# Reading a minibinder's interface with ribonuclease H

A glutamate lies near the middle of this site, in the company of acidic aspartates. It belongs to our target, ribonuclease H from Gammaproteobacteria, an enzyme that cuts the RNA strand of RNA–DNA hybrids.

Target sequence: MSTLTPRLIFTDGAAPNNQNGCKHGGLGVVVLNDQEEVLETYKARVEPVEGKETTTNVRCEMLAVIKALELAESEDIIHTDNDMIAKGYNEWLKGWKLKGWKNANKKPVANQDLWQRIDKLKQEKPKVVVKWVRGHSGIYGNELADNLATEAAA

Starting minibinder, 65 residues: SMRETVRAIERRVEEILEEYPQFFDDGAREFVERLLNHVRERRSPRRLRKYAIHLASYIKAVLGL

This is the structural model for those sequences.
Amino acid sequence: MSTLTPRLIFTDGAAPNNQNGCKHGGLGVVVLNDQEEVLETYKARVEPVEGKETTTNVRCEMLAVIKALELAESEDIIHTDNDMIAKGYNEWLKGWKLKGWKNANKKPVANQDLWQRIDKLKQEKPKVVVKWVRGHSGIYGNELADNLATEAAA
Amino acid sequence: SMRETVRAIERRVEEILEEYPQFFDDGAREFVERLLNHVRERRSPRRLRKYAIHLASYIKAVLGL
């Protein structure tokens, strides 16, 4: 038995100079057991996609959730402090797929490439939970993930 | 101050919603309000900046920018 209870996975992204164009961002992921002991950490520098000069905060945060989904086991609980990501995962994906990845204004969904990766992982791991957590509210895992993302972006 | 920053954000959002009502259906308006409530909490300058970025990112996505 690899796990007896759901693990708590925390994610965050960092994008220095987001308003002026972030040339290198970072992502952080922390896996905790139900006693809040650290089982695993991950951090990575985030580069702009090929052909782009910059990345964004939202993309770094989405990439952190993607990594968490890749690490996740059945019934793990992934946390993000980005309400758009939690809302998209839990509520908007179905509609986007039905409408051919167009938003209500018939424009391509922003960051469609990353949402399509998230959708694939969600289908592969249907018991994994993604939920919003209030950022910087003294939640241990969120603070660790934020630190990892910030370190990776430096 | 953080209070002045929040008021400026609120005014700018109101202007955008009034100028581009055709882009924001009821669901989008409701989610804008939810994101504004995160901004209004004003817990710290770092938290305010993060939530302002999330709000701006959502609005840009709705407008197709």
């Amino acid at each position: 038995m690899s796990t007896l209870t759901p693990r708590l996975i925390f994610t965050d992204g960092a994008a220095p100079n987001n308003q002026n164009g972030c040339k290198h961002g970072g992502l952080g992921v922390v896996v905790l057991n139900d006693q809040e002991e650290v089982l695993e950490t991950y951090k990575a520098r985030v580069e702009p996609v090929e052909g782009k000069e910059t990345t964004t905060n939202v993309r770094c945060e989405m990439l952190a959730v993607i990594k968490a989904l890749e690490l996740a086991e059945s019934e793990d609980i992934i946390h993000t402090d980005n309400d758009m990501i939690a809302k998209g995962y839990n509520e908007w994906l179905k509609g986007w797929k039905l409408k051919g990845w167009k938003n209500a204004n018939k424009k391509p969904v922003a960051n469609q490439d990353l949402w399509q990766r998230i959708d694939k992982l969600k289908q592969e791991k249907p018991k994994v939970v993604v939920k919003w957590v209030r950022g910087h509210s003294g939640i241990y895992g969120n603070e660790l993930a934020d630190n990892l993302a910030t370190e990776a972006a430096a | 101050s953080m209070r002045e920053t929040v008021r400026a954000i609120e005014r700018r959002v109101e202007e955008i919603l009034e100028e581009y009502p055709q882009f924001f259906d009821d669901g989008a308006r409701e989610f804008v309000e939810r994101l504004l409530n995160h901004v209004r909490e004003r817990r710290s300058p770092r938290r305010l900046r993060k939530y302002a970025i999330h709000l701006a990112s959502y609005i840009k996505a709705v407008l197709g920018l």

Every structure and binding effect here is computed rather than measured. The binder meets the target mainly through its second and third helices. Each variant makes one or two swaps in the best design so far, which we call the template, and is ranked against it.

## Helix 2 and the patch around target Met84

Q: Binder Phe31, in helix 2, rests against target Asp83, Met84, Lys87 and Trp92. Do we expect Phe31→Gln to keep, gain or lose binding?

A: It is expected to lose a great deal. No reliable bound arrangement emerges, probably because a polar amide is a poor substitute for a ring lying against methionine and tryptophan.

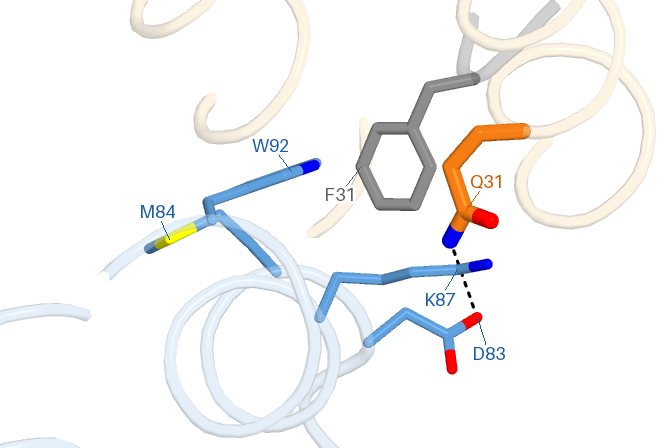
Phe31→Gln, with the old side chain gray, the new one orange, and target Asp83, Met84, Lys87 and Trp92 blue. Dashes in these pictures mark polar contacts in a single prediction; a bond that most other predictions lack is treated as absent in the text.

Q: Phe31→Ala removes that ring, and Glu41→Gly removes the binder's salt bridge to target Arg134. Briefly, what happens to binding?

A: Predicted binding is badly impaired, and the binder finds no settled position. Lost packing, lost charge pairing and a helix loosened by glycine could all contribute.

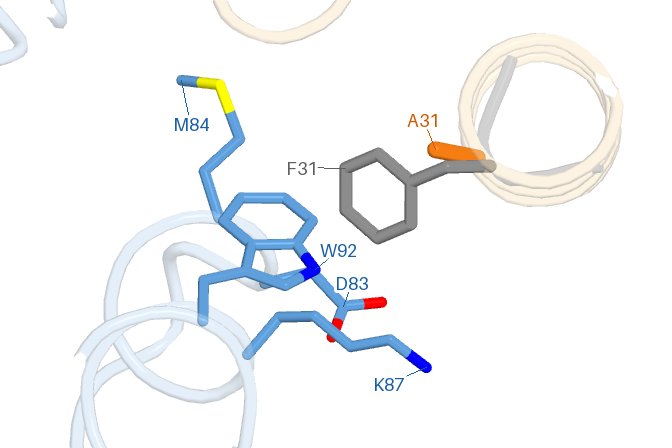
Phe31→Ala overlaid on the template's pose, beside target Asp83, Met84, Lys87 and Trp92.

Q: Phe31→Tyr adds a hydroxyl to the ring, while His54→Arg replaces a helix 3 residue that hydrogen-bonds to target Glu61 and Asn82. Does this variant bind more tightly?

A: No, computed binding is far weaker, with no dependable complex. Both side chains grow, so crowding is plausible at either position.

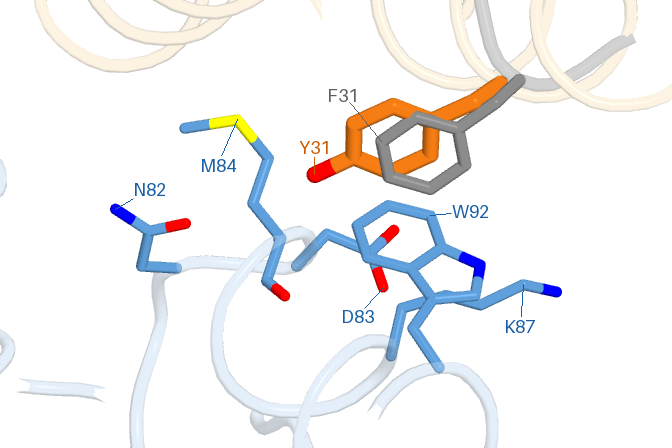
Phe31→Tyr overlaid on the template's pose, near target Asn82, Asp83, Met84 and Trp92.

## Charged and polar residues along both helices

Q: Binder Arg47 leans on target His136 and hydrogen-bonds to the backbone of Gly135 and His136, whereas binder Arg49 has no lasting target contact. Are Arg47→Gln and Arg49→Ala tolerated together?

A: No, much of the predicted affinity is lost, and the binder's placement becomes uncertain. Removing two positive charges from helix 3 may weaken attraction to an acidic site, but we cannot blame either swap alone.

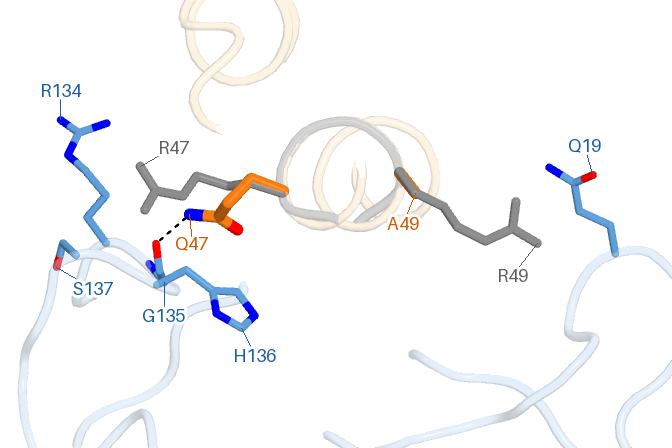
Arg47→Gln and Arg49→Ala, with target Gln19, Arg134, Gly135, His136 and Ser137.

Q: Binder Arg34 lies against target Asp83 and forms a salt bridge with it, next to the patch that binder Phe31 covers. How would you summarise Phe31→Ile with Arg34→Met?

A: Greatly reduced binding in the model, without a trustworthy pose. Methionine cannot pair with a charge, and branched isoleucine may cover the patch less well than a flat ring.

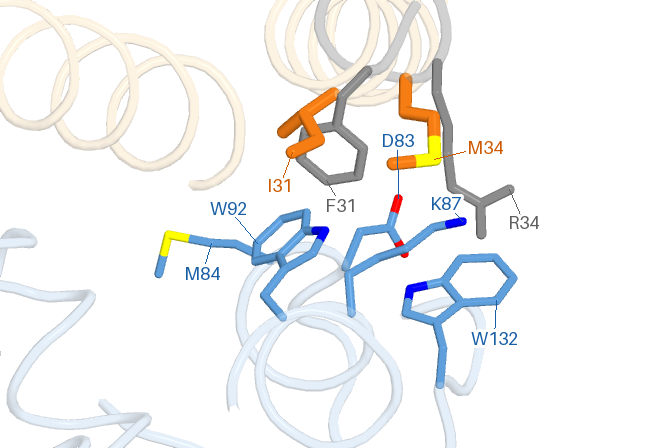
Phe31→Ile and Arg34→Met, with target Asp83, Met84, Trp92 and Trp132.

Q: Glu41→Gln neutralises the partner of target Arg134, and His54→Leu replaces the partner of target Glu61 and Asn82. True or false: this costs binding?

A: True, and the predicted cost is large, leaving no clear docking. A likely contributor is an oily leucine facing groups that need hydrogen bonds, though the missing salt bridge may matter too.

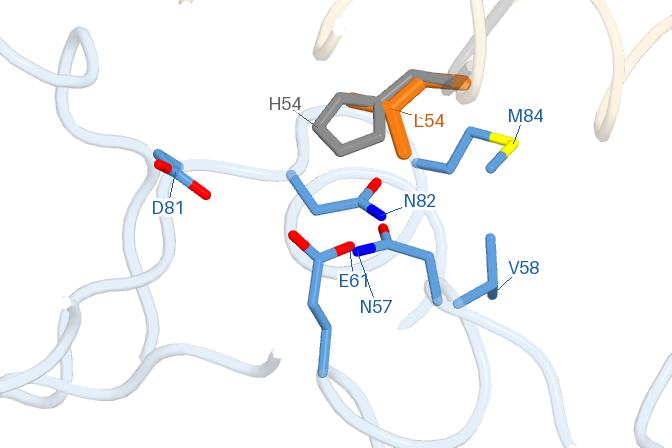
His54→Leu overlaid on the template's pose, among target Asn57, Glu61, Asp81 and Asn82.

Q: Binder Ala61 only grazes target Asn103 and Ala110, and binder Arg49 has no regular partner on the target. Should Arg49→Ala with Ala61→Arg keep, gain or lose binding?

A: It is expected to lose heavily. Arg61 reaches target Trp92 and Trp96, and binder Glu41, Arg43 and Ser57 gain packing. However, binder Phe23 stops resting on target Asn105, and binder Arg47 loses its hydrogen bonds to the target backbone. The bulky arginine may shift the binder, or Arg49 may matter indirectly, since both variants lacking it fare badly.

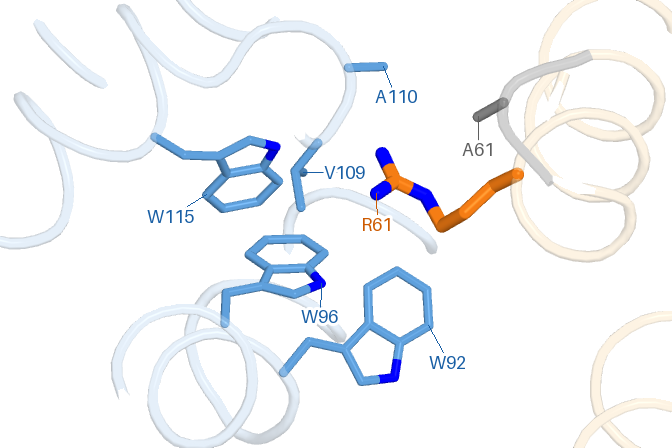
Ala61→Arg, with target Trp92, Trp96, Val109, Ala110 and Trp115.

Q: Briefly, what does Arg34→Tyr alone do, replacing the binder's salt bridge partner for target Asp83?

A: It severely impairs modelled binding, and no convincing complex forms. This swap isolates position 34, suggesting that Asp83 prefers a flexible, positive neighbour to a stiff, neutral ring.

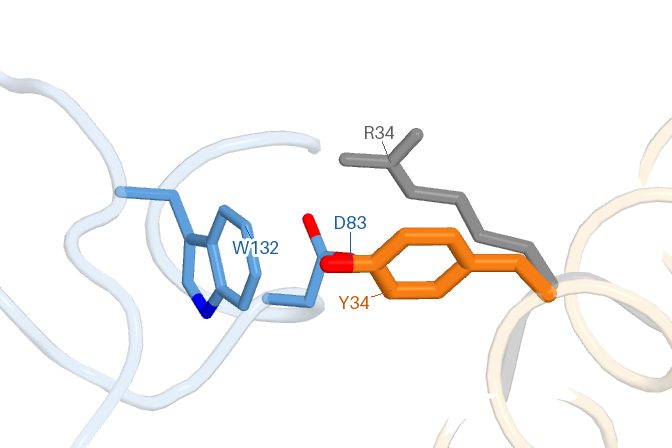
Arg34→Tyr overlaid on the template's pose, beside target Asp83 and Trp132.

## The target loops at Asn105 and Gly135

Q: In a binder loop, Phe23 rests on target Asn105 and hydrogen-bonds to it through its own backbone. Does Phe23→Tyr bind more tightly than the template?

A: Yes, it is predicted to bind more tightly, and it becomes the template. Tyr23 still lies against Asn105, although the backbone hydrogen bond is gone. The contacts do not explain the gain.

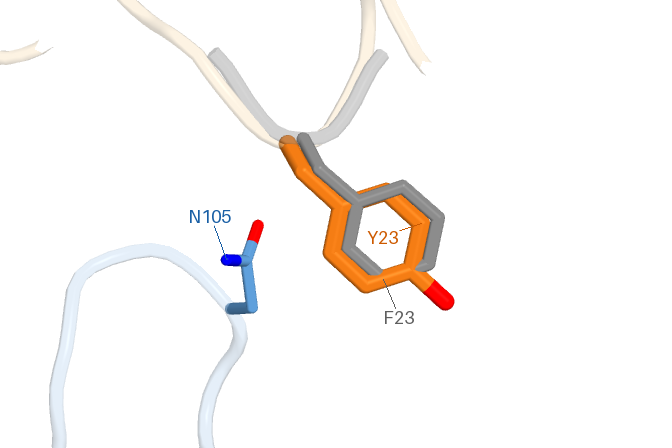
Phe23→Tyr beside target Asn105.

Q: Tyr23→Thr takes that ring away from target Asn105, and Tyr51→Glu replaces a helix 3 residue that hydrogen-bonds to the backbone of target Gly135. Is the pair tolerated?

A: Yes, and computed affinity even improves, so both swaps enter the template. Thr23 restores the backbone hydrogen bond to Asn105, while Glu51 merely brushes target Asp81. Binder Arg43, Arg46 and Arg47 gain contacts with target Ser137, Thr150 and Gly135 respectively, though binder His54 loses its hydrogen bond to target Asn82. Smaller side chains may let the binder settle more favorably, but neither swap earns separate credit.

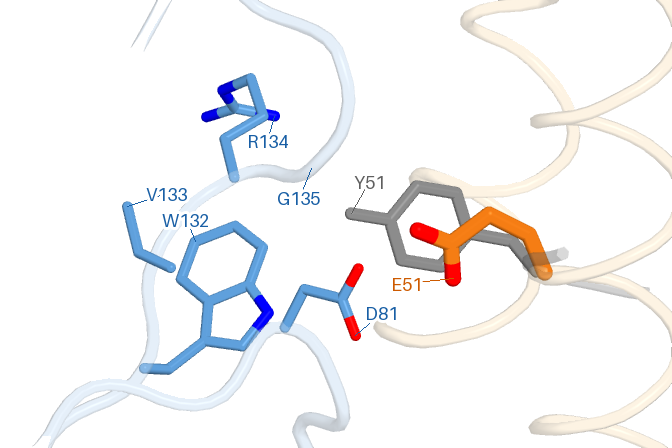
Tyr51→Glu, with target Asp81, Trp132, Val133, Arg134 and Gly135.

## Helix 3, from the nonpolar patch to the acidic cluster

Q: Binder Tyr58 now sits against target Met84 and Trp92. How would you summarise Tyr58→Glu?

A: Sharply reduced predicted binding, with no well-defined pose. A carboxylate probably pays dearly to shed water beside these nonpolar side chains, and it offers no ring to cover them.

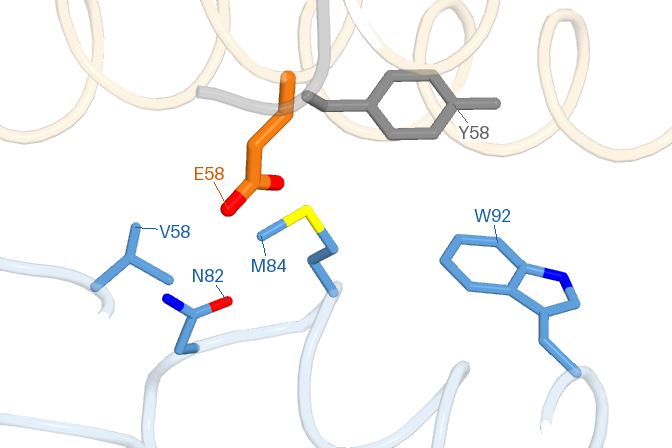
Tyr58→Glu overlaid on the template's pose, near target Val58, Asn82, Met84 and Trp92.

Q: Phe31→Glu and Tyr58→Leu replace both binder rings that touch target Met84 and Trp92. True or false: binding suffers?

A: True, the modelled loss is large, and the binder cannot be placed reliably. Leucine stays nonpolar but is smaller, while glutamate would bring negative charge near target Asp83. Either could hurt.

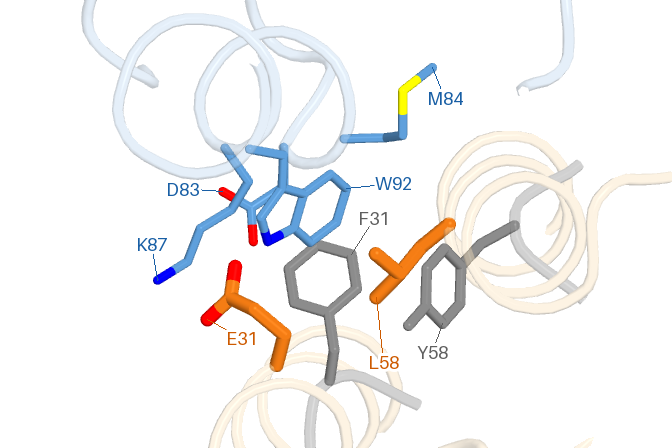
Phe31→Glu and Tyr58→Leu, with target Asp83, Met84, Lys87 and Trp92.

Q: Binder Lys50 forms salt bridges with target Asp12, Glu61 and Asp81, as binder Arg34 does with Asp83. Will Arg34→His with Lys50→Pro keep, gain or lose binding?

A: A steep loss is predicted, with no credible bound structure. Proline has no charge and tends to break helices, and histidine is shorter than arginine and mostly neutral, so both anchors probably suffer.

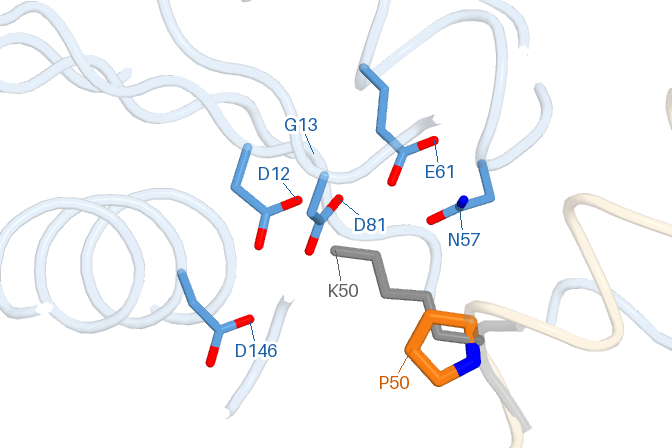
Lys50→Pro overlaid on the template's pose, facing target Asp12, Glu61, Asp81 and Asp146.

## Around the rim of the site

Q: Binder Thr23 hydrogen-bonds through its backbone to target Asn105, and binder Ile53 touches target Asn18 and Asn57. Briefly, what do Thr23→Tyr and Ile53→Tyr do?

A: They impair predicted binding. Tyr23 trades the hydrogen bond for packing, and Tyr53 meets the same asparagines as before. Binder Arg46 and His54 even gain hydrogen bonds, to target His136 and Asn82, so the contacts offer no clear reason for the decline.

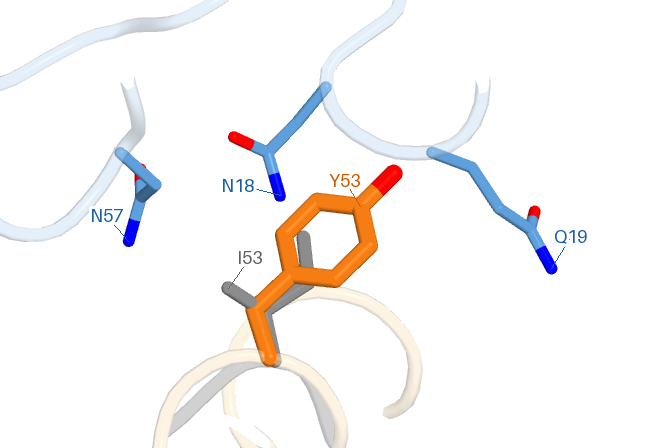
Ile53→Tyr, with target Asn18, Gln19 and Asn57.

Q: Binder Asp25, in a loop, just skims target Ala104. Does Asp25→Glu bind more tightly than the template?

A: No, computed binding is far weaker and the pose is unresolved. So faint a contact cannot account for that. Perhaps the shorter aspartate helps shape the turn into helix 2.

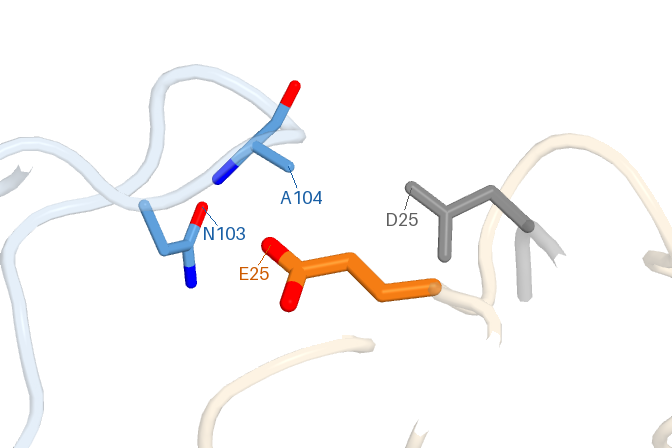
Asp25→Glu overlaid on the template's pose, near target Asn103 and Ala104.

Q: Binder Arg47 now touches target Asp81, Gly135 and His136, with a salt bridge to Asp81 and a hydrogen bond to its backbone. Binder Arg42, in a loop, makes no persistent target contact. Are Arg42→Ala and Arg47→Gln tolerated?

A: Yes, predicted affinity even improves, and both join the template. Gln47 nestles against target Arg134 and His136 and hydrogen-bonds to the His136 backbone, while Ala42 lightly touches Arg134. Binder His38 gains a backbone hydrogen bond with Arg134, and binder Lys50 gains packing against Asp81 and His136, although binder Arg34, Arg43 and Arg46 give up some contact.

Less positive charge near target Arg134 may help. Recall that Arg47→Gln fares badly alongside Arg49→Ala in the starting design, so the companion swap or the template evidently matters.

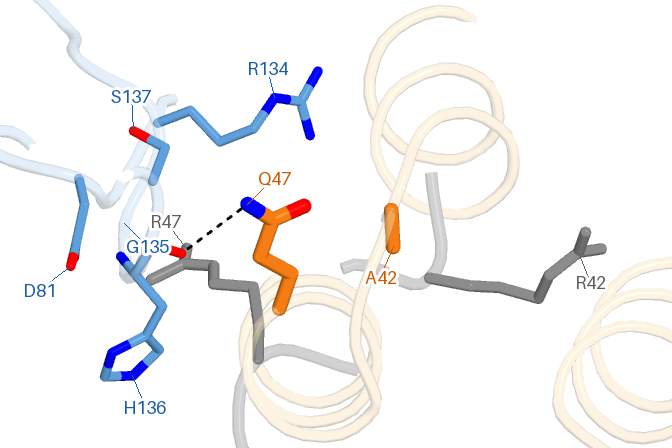
Arg47→Gln and Arg42→Ala, with target Asp81, Arg134, Gly135, His136 and Ser137.

## The surfaces at target Trp92 and Glu61

Q: Binder Phe31 still covers target Asp83, Met84, Lys87 and Trp92. How would you summarise Phe31→Leu?

A: Reduced binding in the model. Leu31 holds on to Met84 and Trp92 but lets go of Asp83 and Lys87, while binder Asp25 settles against target Ala104. Leucine seems to supply suitable chemistry without the ring's breadth.

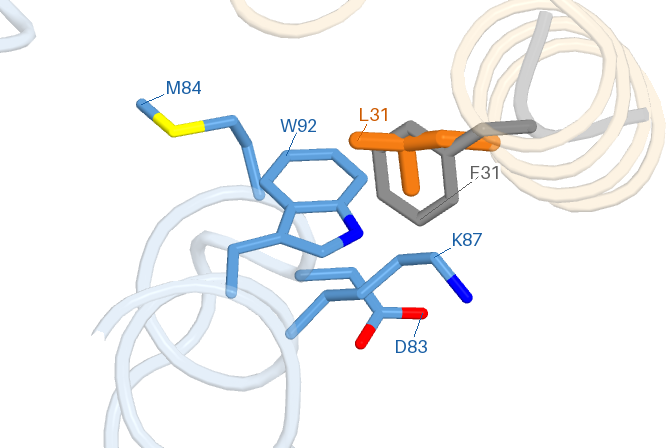
Phe31→Leu, with target Asp83, Met84, Lys87 and Trp92.

Q: Asp25→Leu changes the loop residue that grazes target Ala104, and Lys50→Val replaces the lysine that bridges target Asp12, Glu61 and Asp81 and touches His136. True or false: this costs binding?

A: True, predicted binding falls drastically, and no firm pose remains. Valine presumably leaves the acidic cluster without its countercharge, but position 25 is sensitive by itself, so the blame may be shared.

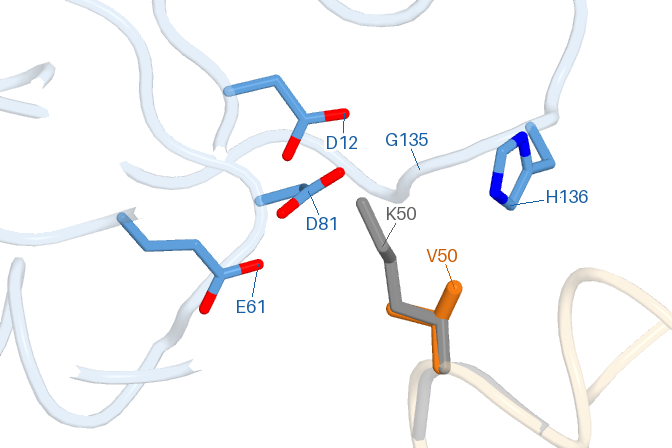
Lys50→Val overlaid on the template's pose, with target Asp12, Glu61, Asp81 and His136.

## What this target wants from a binder

The best design overall is: SMRETVRAIERRVEEILEEYPQTFDDGAREFVERLLNHVREARSPRQLRKEAIHLASYIKAVLGL

It carries Phe23→Thr, Arg42→Ala, Arg47→Gln and Tyr51→Glu. It ranks far above the start, and its interface is predicted with confidence.

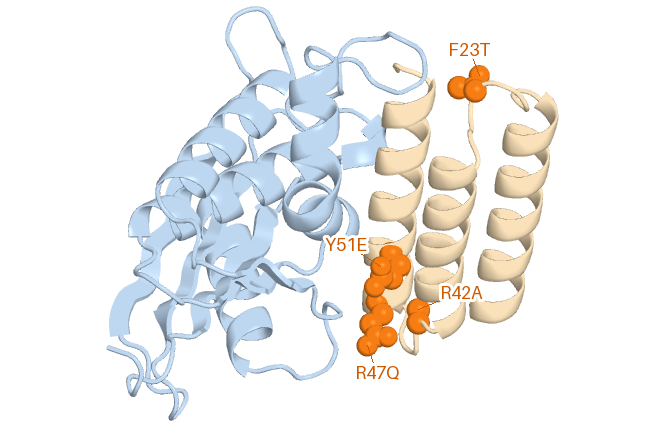
The whole complex, with the target pale blue, the binder pale orange, and side chains that differ from the start as orange spheres.

The predictions favor aromatic cover for target Met84 and Trp92, supplied by binder Phe31 and Tyr58. Single swaps argue against glutamine or even leucine at 31, and against glutamate at 58.

They also favor positive or hydrogen-bonding partners for the target's acids. Binder Arg34 and His38 meet Asp83, binder Lys50 meets Asp12, Glu61 and Asp81, binder His54 meets Glu61, and binder Arg46 meets Asp146. Of these, only Arg34 is tested alone. Lys50 and His54 change only in paired swaps, and the case for His38 and Arg46 rests on contacts.

Near target Arg134, the preferred binder surface is less positive: Glu41 and Glu51 both form salt bridges to it in the final model, with neutral Ala42 and Gln47 nearby. At the rim, the backbones of binder Thr23 and Val62 hydrogen-bond to target Asn105, and binder Ile53 lies against target Asn57.

The predictions discourage putting acids against the nonpolar patch, stripping the acidic cluster of its partners, and, more tentatively, removing binder Arg49. They also favor keeping binder Asp25, a reminder that a residue with little target contact is not necessarily free to change.